# Designing a minibinder for ribosomal protein bS20

The target is small ribosomal subunit protein bS20 from Clostridia.

Target sequence: MPNIKSAKKRVRQTEKRTLHNNRLKTQMRYTVKKFNEALNSSDSENIKECFSNAVKVIDKAVSKGIIHKNTAARKKSSLHRKLTEANTSAS

Starting minibinder sequence: MSEAEMAELSRILNRLNDYLDQERYREAFREARRELRRIRRDGSASREYVRTMKSVAMMIYGIARSDGEAGGLEADYAEVLAPDAAHQ

Structure prediction before any mutation:
């Protein structure tokens, strides 16, 4: 006998998960762009906050399987380099 | 939000992310605004569907602005920000 109720539940959960993952992908791009935009300001607290937010979303994307850990490492390394350059230039 | 709305929104986000992967930020935003306009005109669309699509369009505008590609999109963005007037 087909288990239609269980199959419908799995489909709803899969669609919900897929939607969430697609939104997280867009959010990841957004937070990275916000950090890059913040680097053009003198507000070091905002820069640090945007950095932290971008790292958090990148790590969440790894845990959700949206990007590989090696891709995340490259993205975070690029953010770190830009943060370091901004701090050095300010001094 | 219904299963059908979630599936439709997920397909839209896939297309938008494809634009973003190609750095076609203006096209991504215009597509998102077009989809939001269609969804707002649909009398049966859930409030969550409308709000989610609005949020996505706002994020993509921010991405386009960050790369200096938002010129000429300001009126379209104002449309995105407009309150979702329920003609109660």
């Amino acid at each position: 006998m087909p288990n239609i109720k269980s199959a419908k539940k799995r489909v709803r959960q899969t669609e919900k998960r897929t939607l969430h993952n697609n939104r997280l992908k867009t959010q990841m791009r957004y937070t990275v762009k916000k950090f890059n935009e913040a680097l053009n300001s003198s507000d070091s607290e905002n820069i640090k906050e945007c950095f932290s937010n971008a790292v958090k979303v990148i790590d969440k994307a790894v845990s959700k399987g949206i990007i590989h850990k090696n891709t995340a490492a490259r993205k975070k390394s690029s953010l770190h380099r830009k943060l370091t350059e901004a701090n050095t230039s300010a001094s | 939000m219904s299963e059908a709305e979630m599936a439709e929104l997920s397909r839209i986000l896939n297309r938008l992310n494809d634009y973003l992967d190609q750095e076609r930020y203006r096209e991504a935003f215009r597509e998102a605004r077009r989809e939001l306009r269609r969804i707002r005109r649909d009398g049966s669309a859930s409030r969550e569907y409308v709000r989610t699509m609005k949020s996505v369009a706002m994020m993509i505008y921010g991405i386009a602005r960050s790369d200096g590609e938002a010129g000429g999109l300001e009126a379209d963005y104002a449309e995105v920000l407009a309150p979702d007037a329920a003609h109660q």

Every structure and every shift in binding described here is a computed prediction, not a measurement.

## The two contact helices

The D21Y variant should bind the target far less tightly than the baseline, meaning the best design so far, here the starting sequence. D21, on the binder's first helix, forms salt bridges with target K25 and R29. With tyrosine there, the complex has no reliable predicted arrangement. The likely reason is that a bulky, neutral ring cannot offer those two positive side chains the charge pairing that aspartate does.

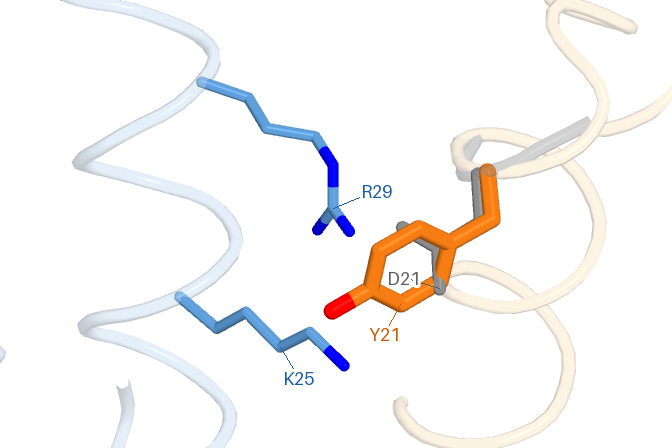
D21Y laid onto the earlier design's pose near target K25 and R29, with the old side chain gray, the new one orange and target residues blue. Here and below, any dashes link polar atoms that lie close in one sampled model; the text follows the consensus of the predictions, so the two can differ.

On a first look, E3W, M59L, R65K and D67Q together seem to hurt predicted binding badly. In the baseline, binder E3 pairs with target R12. On the third helix, M59 rests against target Q27 and Y30, R65 pairs with E37, and D67 pairs with K33. The changes remove two acids that face positive residues, a plausible cost, but the variant has no dependable placement and no single change can be blamed.

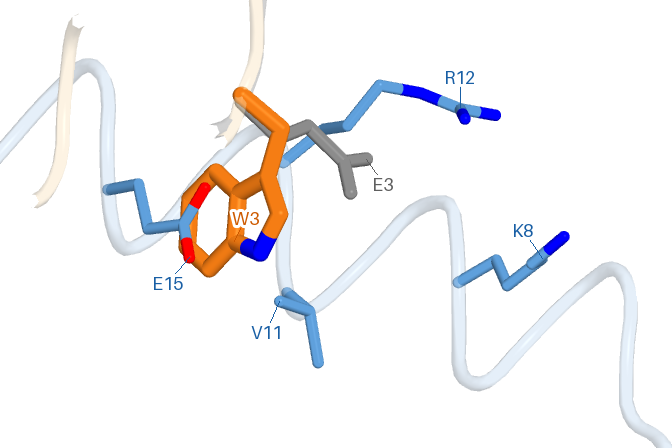
E3W laid onto the earlier design's pose, near target K8, V11, R12 and E15.

The set E3K, N17L, R65A and S66L is predicted to underperform the baseline by a wide margin. Binder N17 normally hydrogen bonds to target T26 and the backbone of N22, while S66 bonds to the backbone of K33. Leucine side chains can make neither bond. The design also puts a positive charge opposite target R12 and removes the partner of E37. Any of these could explain why it finds no convincing fit.

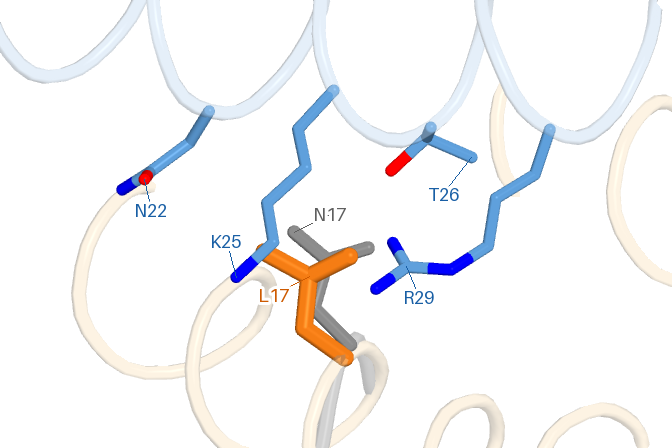
N17L laid onto the earlier design's pose, near target N22, K25, T26 and R29.

For N17L alone, the computed verdict is detrimental. Besides its two hydrogen bonds, the binder's asparagine lies against target K25. Leucine is similar in size but has no polar groups, and the modelled complex becomes uncertain. Because this change stands alone, it suggests that filling the space at position 17 is not enough and that the amide's hydrogen bonds matter.

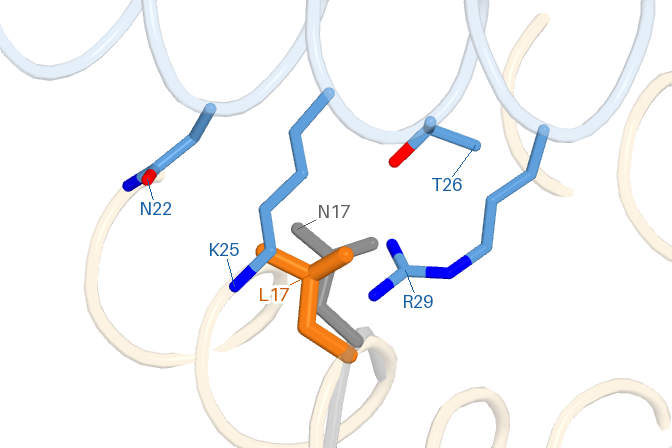
N17L as a single change, overlaid on the earlier pose beside target N22, K25, T26 and R29.

The predicted binding outcome for A7S, S10I, L20R and D67E, compared with the baseline, is a large loss. Binder A7 only grazes target E15, but S10 hydrogen bonds to N22, L20 leans on R29, and D67 pairs with K33. No trustworthy complex emerges. Placing an arginine beside target R29 may cause repulsion, although the bulkier residue at 10 or the longer acid at 67 could also contribute.

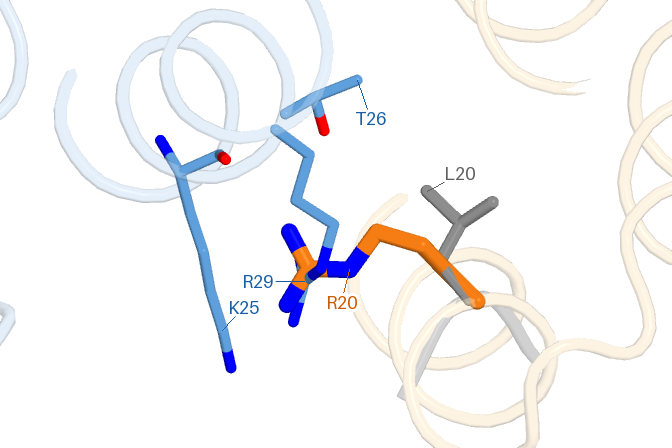
L20R overlaid on the earlier pose, near target K25, T26 and R29.

With L13V, G43P, T52D and D67S, the binder's modelled association with the target seems to hold. Binder V13 keeps leucine's contacts with target N22 and R23, and loop position 43 stays clear of the target. D52 turns a packing contact with R23 into a salt bridge, while S67 trades a salt bridge with K33 for a hydrogen bond.

Elsewhere, binder Y25 settles against target K33, and S66 moves from the K33 backbone to E37. The salt bridges from binder E3 to R12 and from D21 to K25 drop out. Gains and losses may simply cancel, and none of these changes is kept.

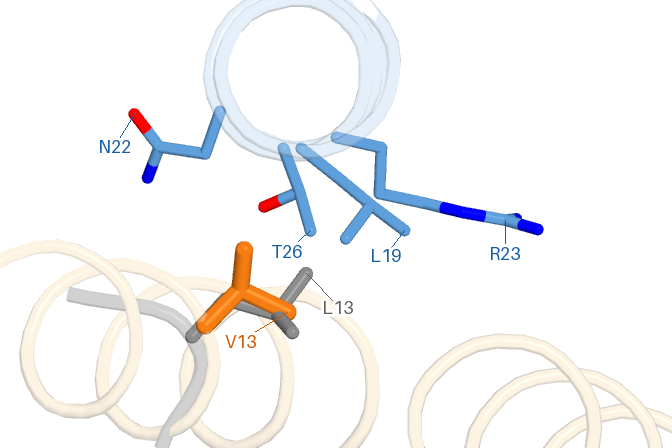
L13V with target L19, N22, R23 and T26.

## The edges of the interface

The S66A variant should bind the target more tightly than the baseline. Near the end of the binder's third helix, serine's hydrogen bond to the backbone of target K33 gives way to alanine packing against K33 and E37. Alanine favors helices and can sit against the carbon stems of charged side chains, which may outweigh the lost bond. The gain comes even though the E3–R12 and D21–K25 salt bridges between binder and target disappear from this model. S66A joins the baseline.

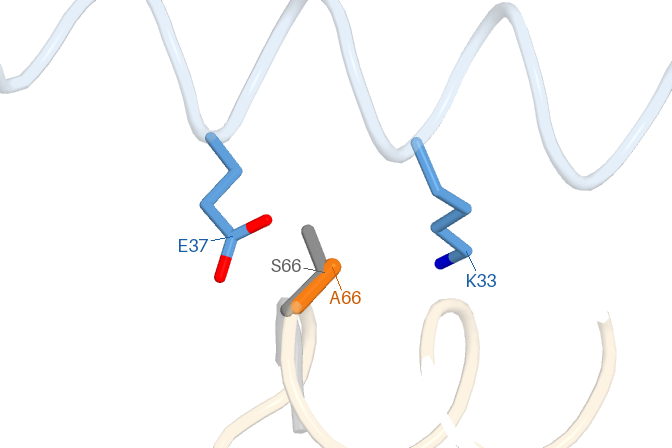
S66A with target K33 and E37.

At a glance, S2I seems neutral for predicted binding. Binder S2 lies in the loop before the first helix and only brushes target R12, and isoleucine makes no lasting contact. The neighboring E3 regains its salt bridge with R12, with no overall benefit. A hydrophobic side chain presumably adds little when it has nothing to lie against, and serine stays.

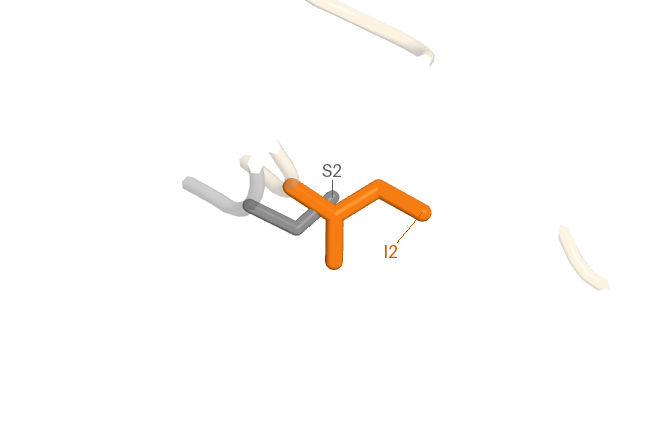
S2I, with no target residue close enough to be drawn.

## The first helix, along target V11 to T26

The set L13V, N14S, N17L and D67A is expected to fall far short of the baseline. Binder L13 sits against target N22 and R23, and N14 just reaches N22. The changes also remove the side-chain hydrogen bonds of N17 and the salt bridge from D67 to target K33, and the binder's position becomes unresolved. N17L is a natural suspect because it is unfavorable alone, whereas L13V has appeared in a neutral design. The others may still add to the loss.

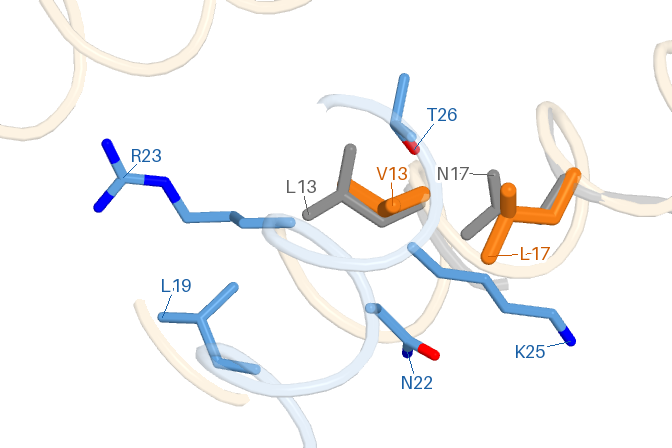
N17L and L13V overlaid on the earlier pose, near target L19, N22, R23, K25 and T26.

For L13F, the computed verdict is strongly detrimental. The binder's leucine fits against target N22 and R23, but phenylalanine yields no reliable complex. Both residues are hydrophobic, so the problem is probably size or shape. A rigid aromatic ring may not fit where the two helices meet.

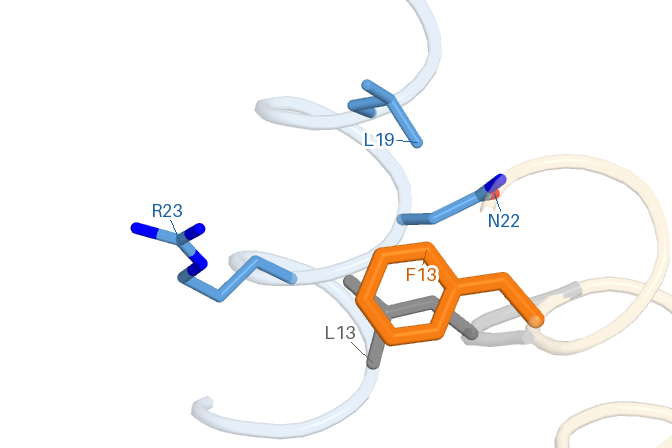
L13F with target L19, N22 and R23.

Relative to the baseline, the predicted outcome for L13I is a large gain. Binder I13 still packs against target N22, although its contact with R23 is less evident in this model. The contacts alone do not explain the improvement. Isoleucine has leucine's size but branches closer to the backbone, so it may fit better in a space that seems too tight for phenylalanine. L13I is carried forward.

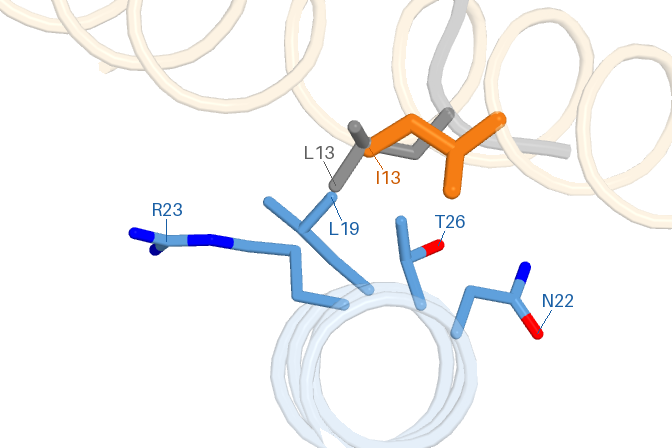
L13I with target L19, N22, R23 and T26.

With S10G, the modelled association seems to hold steady. Binder S10 bonds to the backbone of target L19 and uses its own backbone to bond to N22. Glycine loses the first link and keeps the second, while binder A7 comes to rest against target E15. The hydroxyl therefore looks dispensable, but removing it brings no advantage and the baseline keeps serine.

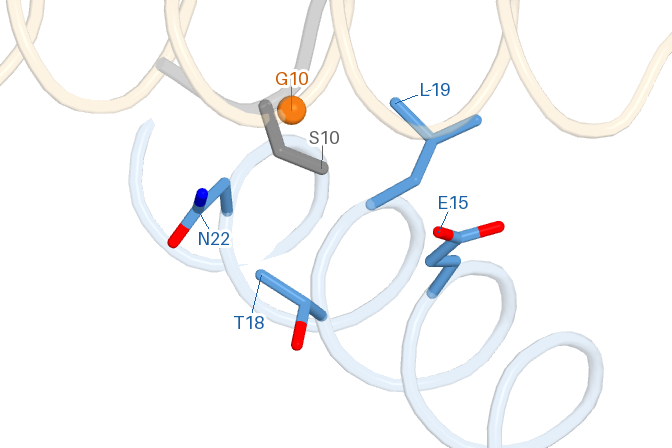
S10G with target E15, T18, L19 and N22.

The variant carrying E3I, N14H, Y49K and I60V should bind more tightly than the baseline. Binder E3 has been lying against target R12 without a salt bridge, and I3 packs against both R12 and V11. H14 and V60, like the residues they replace, only skim target N22 and T26 respectively. Position 49 stays out of steady contact.

Nearby, the backbone of binder M1 gains a hydrogen bond to target R12 and M6 reaches E15, while S10 loses its backbone bond to N22. Wider nonpolar contact at the start of the helix is a plausible explanation, but no design isolates E3I. All four changes enter the baseline.

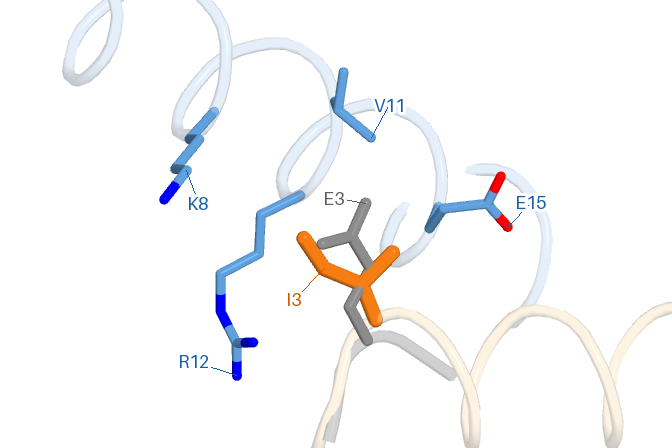
E3I with target K8, V11, R12 and E15.

## The surface around target R29, Y30 and K33

A first look at M1D, A7G, L20Y and A66L suggests that they hurt predicted binding severely. In the baseline, binder M1 bonds to target R12 through its backbone and A7 is at the fringe of E15. L20 packs against R29, and A66 against K33 and E37. The variant has no settled placement. Larger side chains at 20 and 66 may crowd the target, and glycine may loosen the first helix, but these effects cannot be separated.

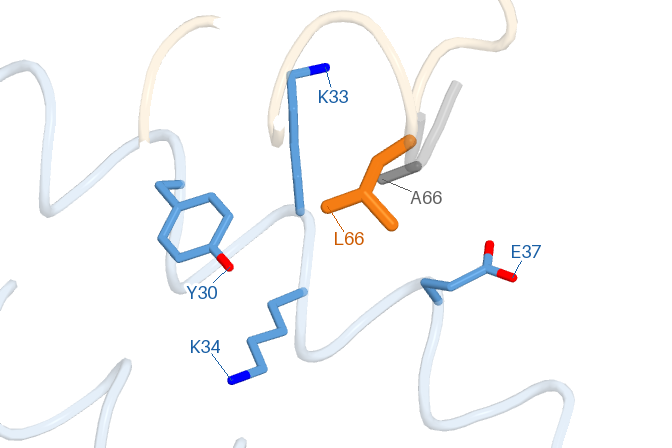
A66L with target Y30, K33, K34 and E37.

The set M6Y, N17Y, S55A and I63W is predicted to trail the baseline by a long way. Binder M6 spreads across target R12, E15, K16 and L19, N17 bonds to N22 and T26, and I63 nestles among R29, Y30 and K33. S55 has only slight contact with R23. Three well-engaged side chains become large aromatics at once, so crowding could be why no credible complex forms. The loss of the N17 amide may contribute too.

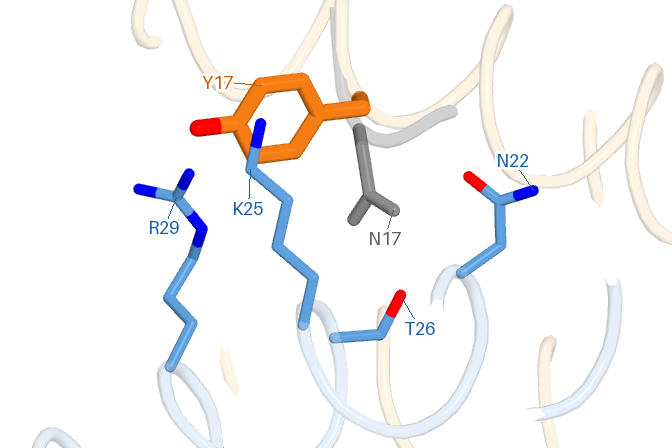
N17Y overlaid on the earlier pose, near target N22, K25, T26 and R29.

For M1I, L9Q, I63T and A66V, the computed verdict is heavily detrimental. Here the complex remains defined, so the altered contacts can be followed. Binder I1 keeps the backbone bond to target R12, and V66 still meets K33 and E37. However, Q9 nearly loses leucine's contact with L19, and T63 keeps K33 but no longer packs against R29 or Y30.

Binder I13 also slips off target R23, a contact present in the current baseline, while Y25 gains packing on K33. Making two hydrophobic contact residues polar is the likeliest cause of the loss, though neither change is tested alone.

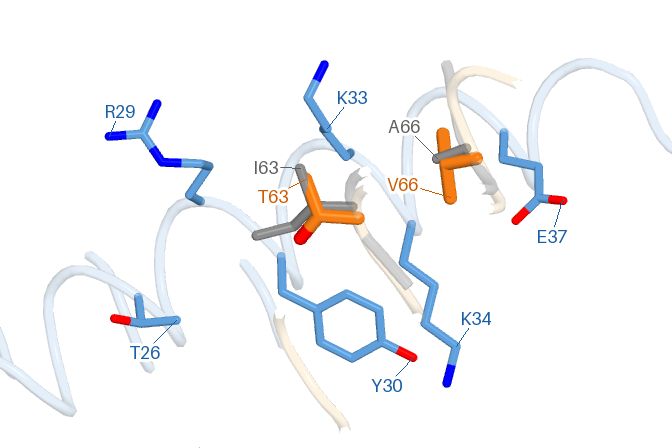
I63T and A66V with target T26, R29, Y30, K33, K34 and E37.

The predicted outcome for S10D, S55N, I63Y and A66L is a steep loss against the baseline. Aspartate at binder position 10 cannot ordinarily donate serine's hydrogen bond to the backbone of target L19, and position 55 is only marginally involved with R23. Y63 and L66 both add bulk where the baseline already lies against K33. The binder's placement becomes uncertain, perhaps through crowding there or an unsatisfied charge at 10.

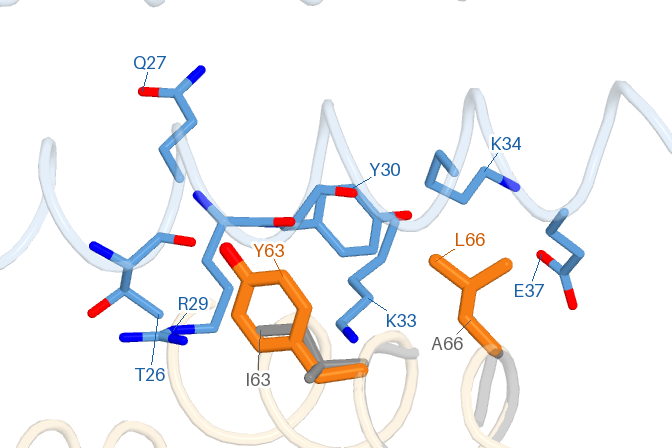
I63Y and A66L overlaid on the earlier pose, near target residues including R29, Y30, K33 and E37.

With L20K, the modelled association seems to deteriorate sharply. Binder L20 packs against target R29, whose long carbon stem offers a nonpolar surface. Lysine brings a positive charge to that spot, and no dependable complex results. Repulsion and poorer packing are both plausible. This single change also supports the suspicion raised by the design containing L20R.

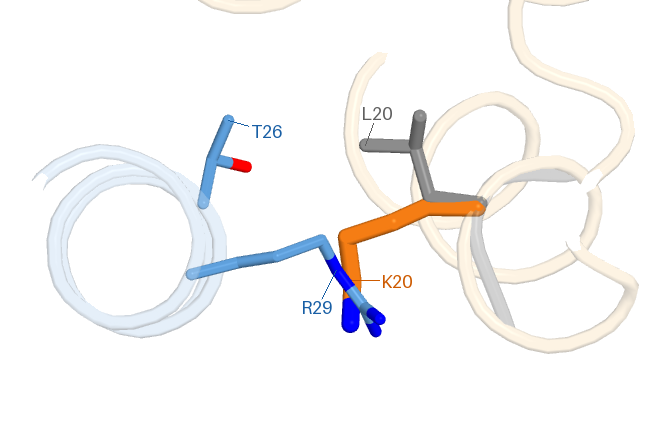
L20K overlaid on the earlier pose, near target T26 and R29.

The Y25M variant should bind the target about as well as the baseline. Y25, on the binder's second helix, hydrogen bonds to target K33 in the starting design but makes only glancing contact in the current baseline. Methionine does the same. The position appears peripheral by this stage, and tyrosine stays.

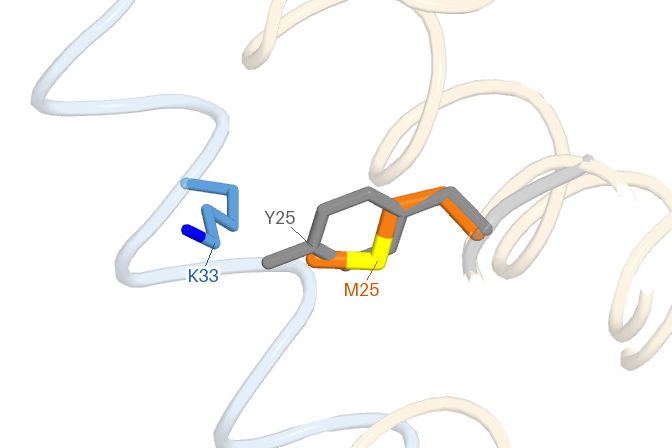
Y25M with target K33.

## What the target asks of a binder

The best design overall carries E3I, L13I, N14H, Y49K, I60V and S66A. It is predicted to bind far better than the starting design, with a confidently modelled interface.

Final sequence: MSIAEMAELSRIIHRLNDYLDQERYREAFREARRELRRIRRDGSASREKVRTMKSVAMMVYGIARADGEAGGLEADYAEVLAPDAAHQ

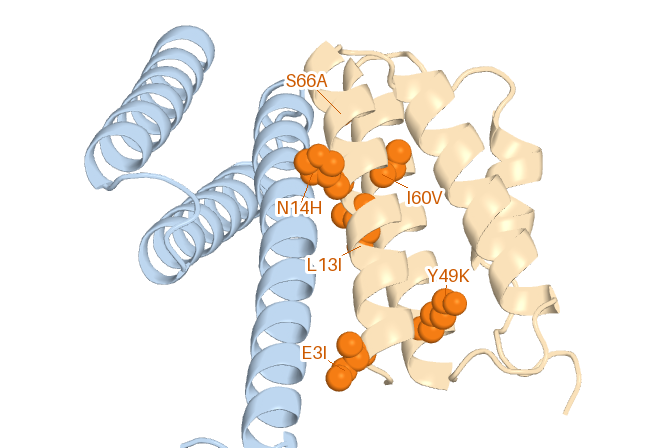
The whole final complex, with the target pale blue, the binder pale orange and the side chains that differ from the start shown as orange spheres.

The predictions favor a binder that lays its first and third helices along the target's largely basic helical surface and covers it with moderately sized hydrophobic side chains. On the first helix, binder I3, M6 and L9 cover the stretch from target V11 to L19, I13 meets N22 and R23, and L20 rests on R29. On the third, T52 meets target R23, M59 and I63 flank Y30, and A66 lies against K33 and E37. Isoleucine at 13 and alanine at 66 are the gains supported by single changes.

Polar groups are favored where they have specific partners. Binder N17 supplies an amide for target T26 and the N22 backbone, and D21 supplies an acid for K25 and R29. Binder R65 pairs with target E37 despite lying near the like charge of K34, and D67 pairs with K33, though neither is tested alone. Binder positions 2, 10 and 25 each tolerate the one change tried there in isolation.

The predictions most clearly disfavor an aromatic ring at binder position 13, a positive charge at 20, and trading the polar groups of N17 or D21 for hydrophobic bulk. Less certainly, because the evidence comes from combined changes, they argue against polar residues at 9 and 63, aromatics at 6 and 63, and larger hydrophobic side chains at 66.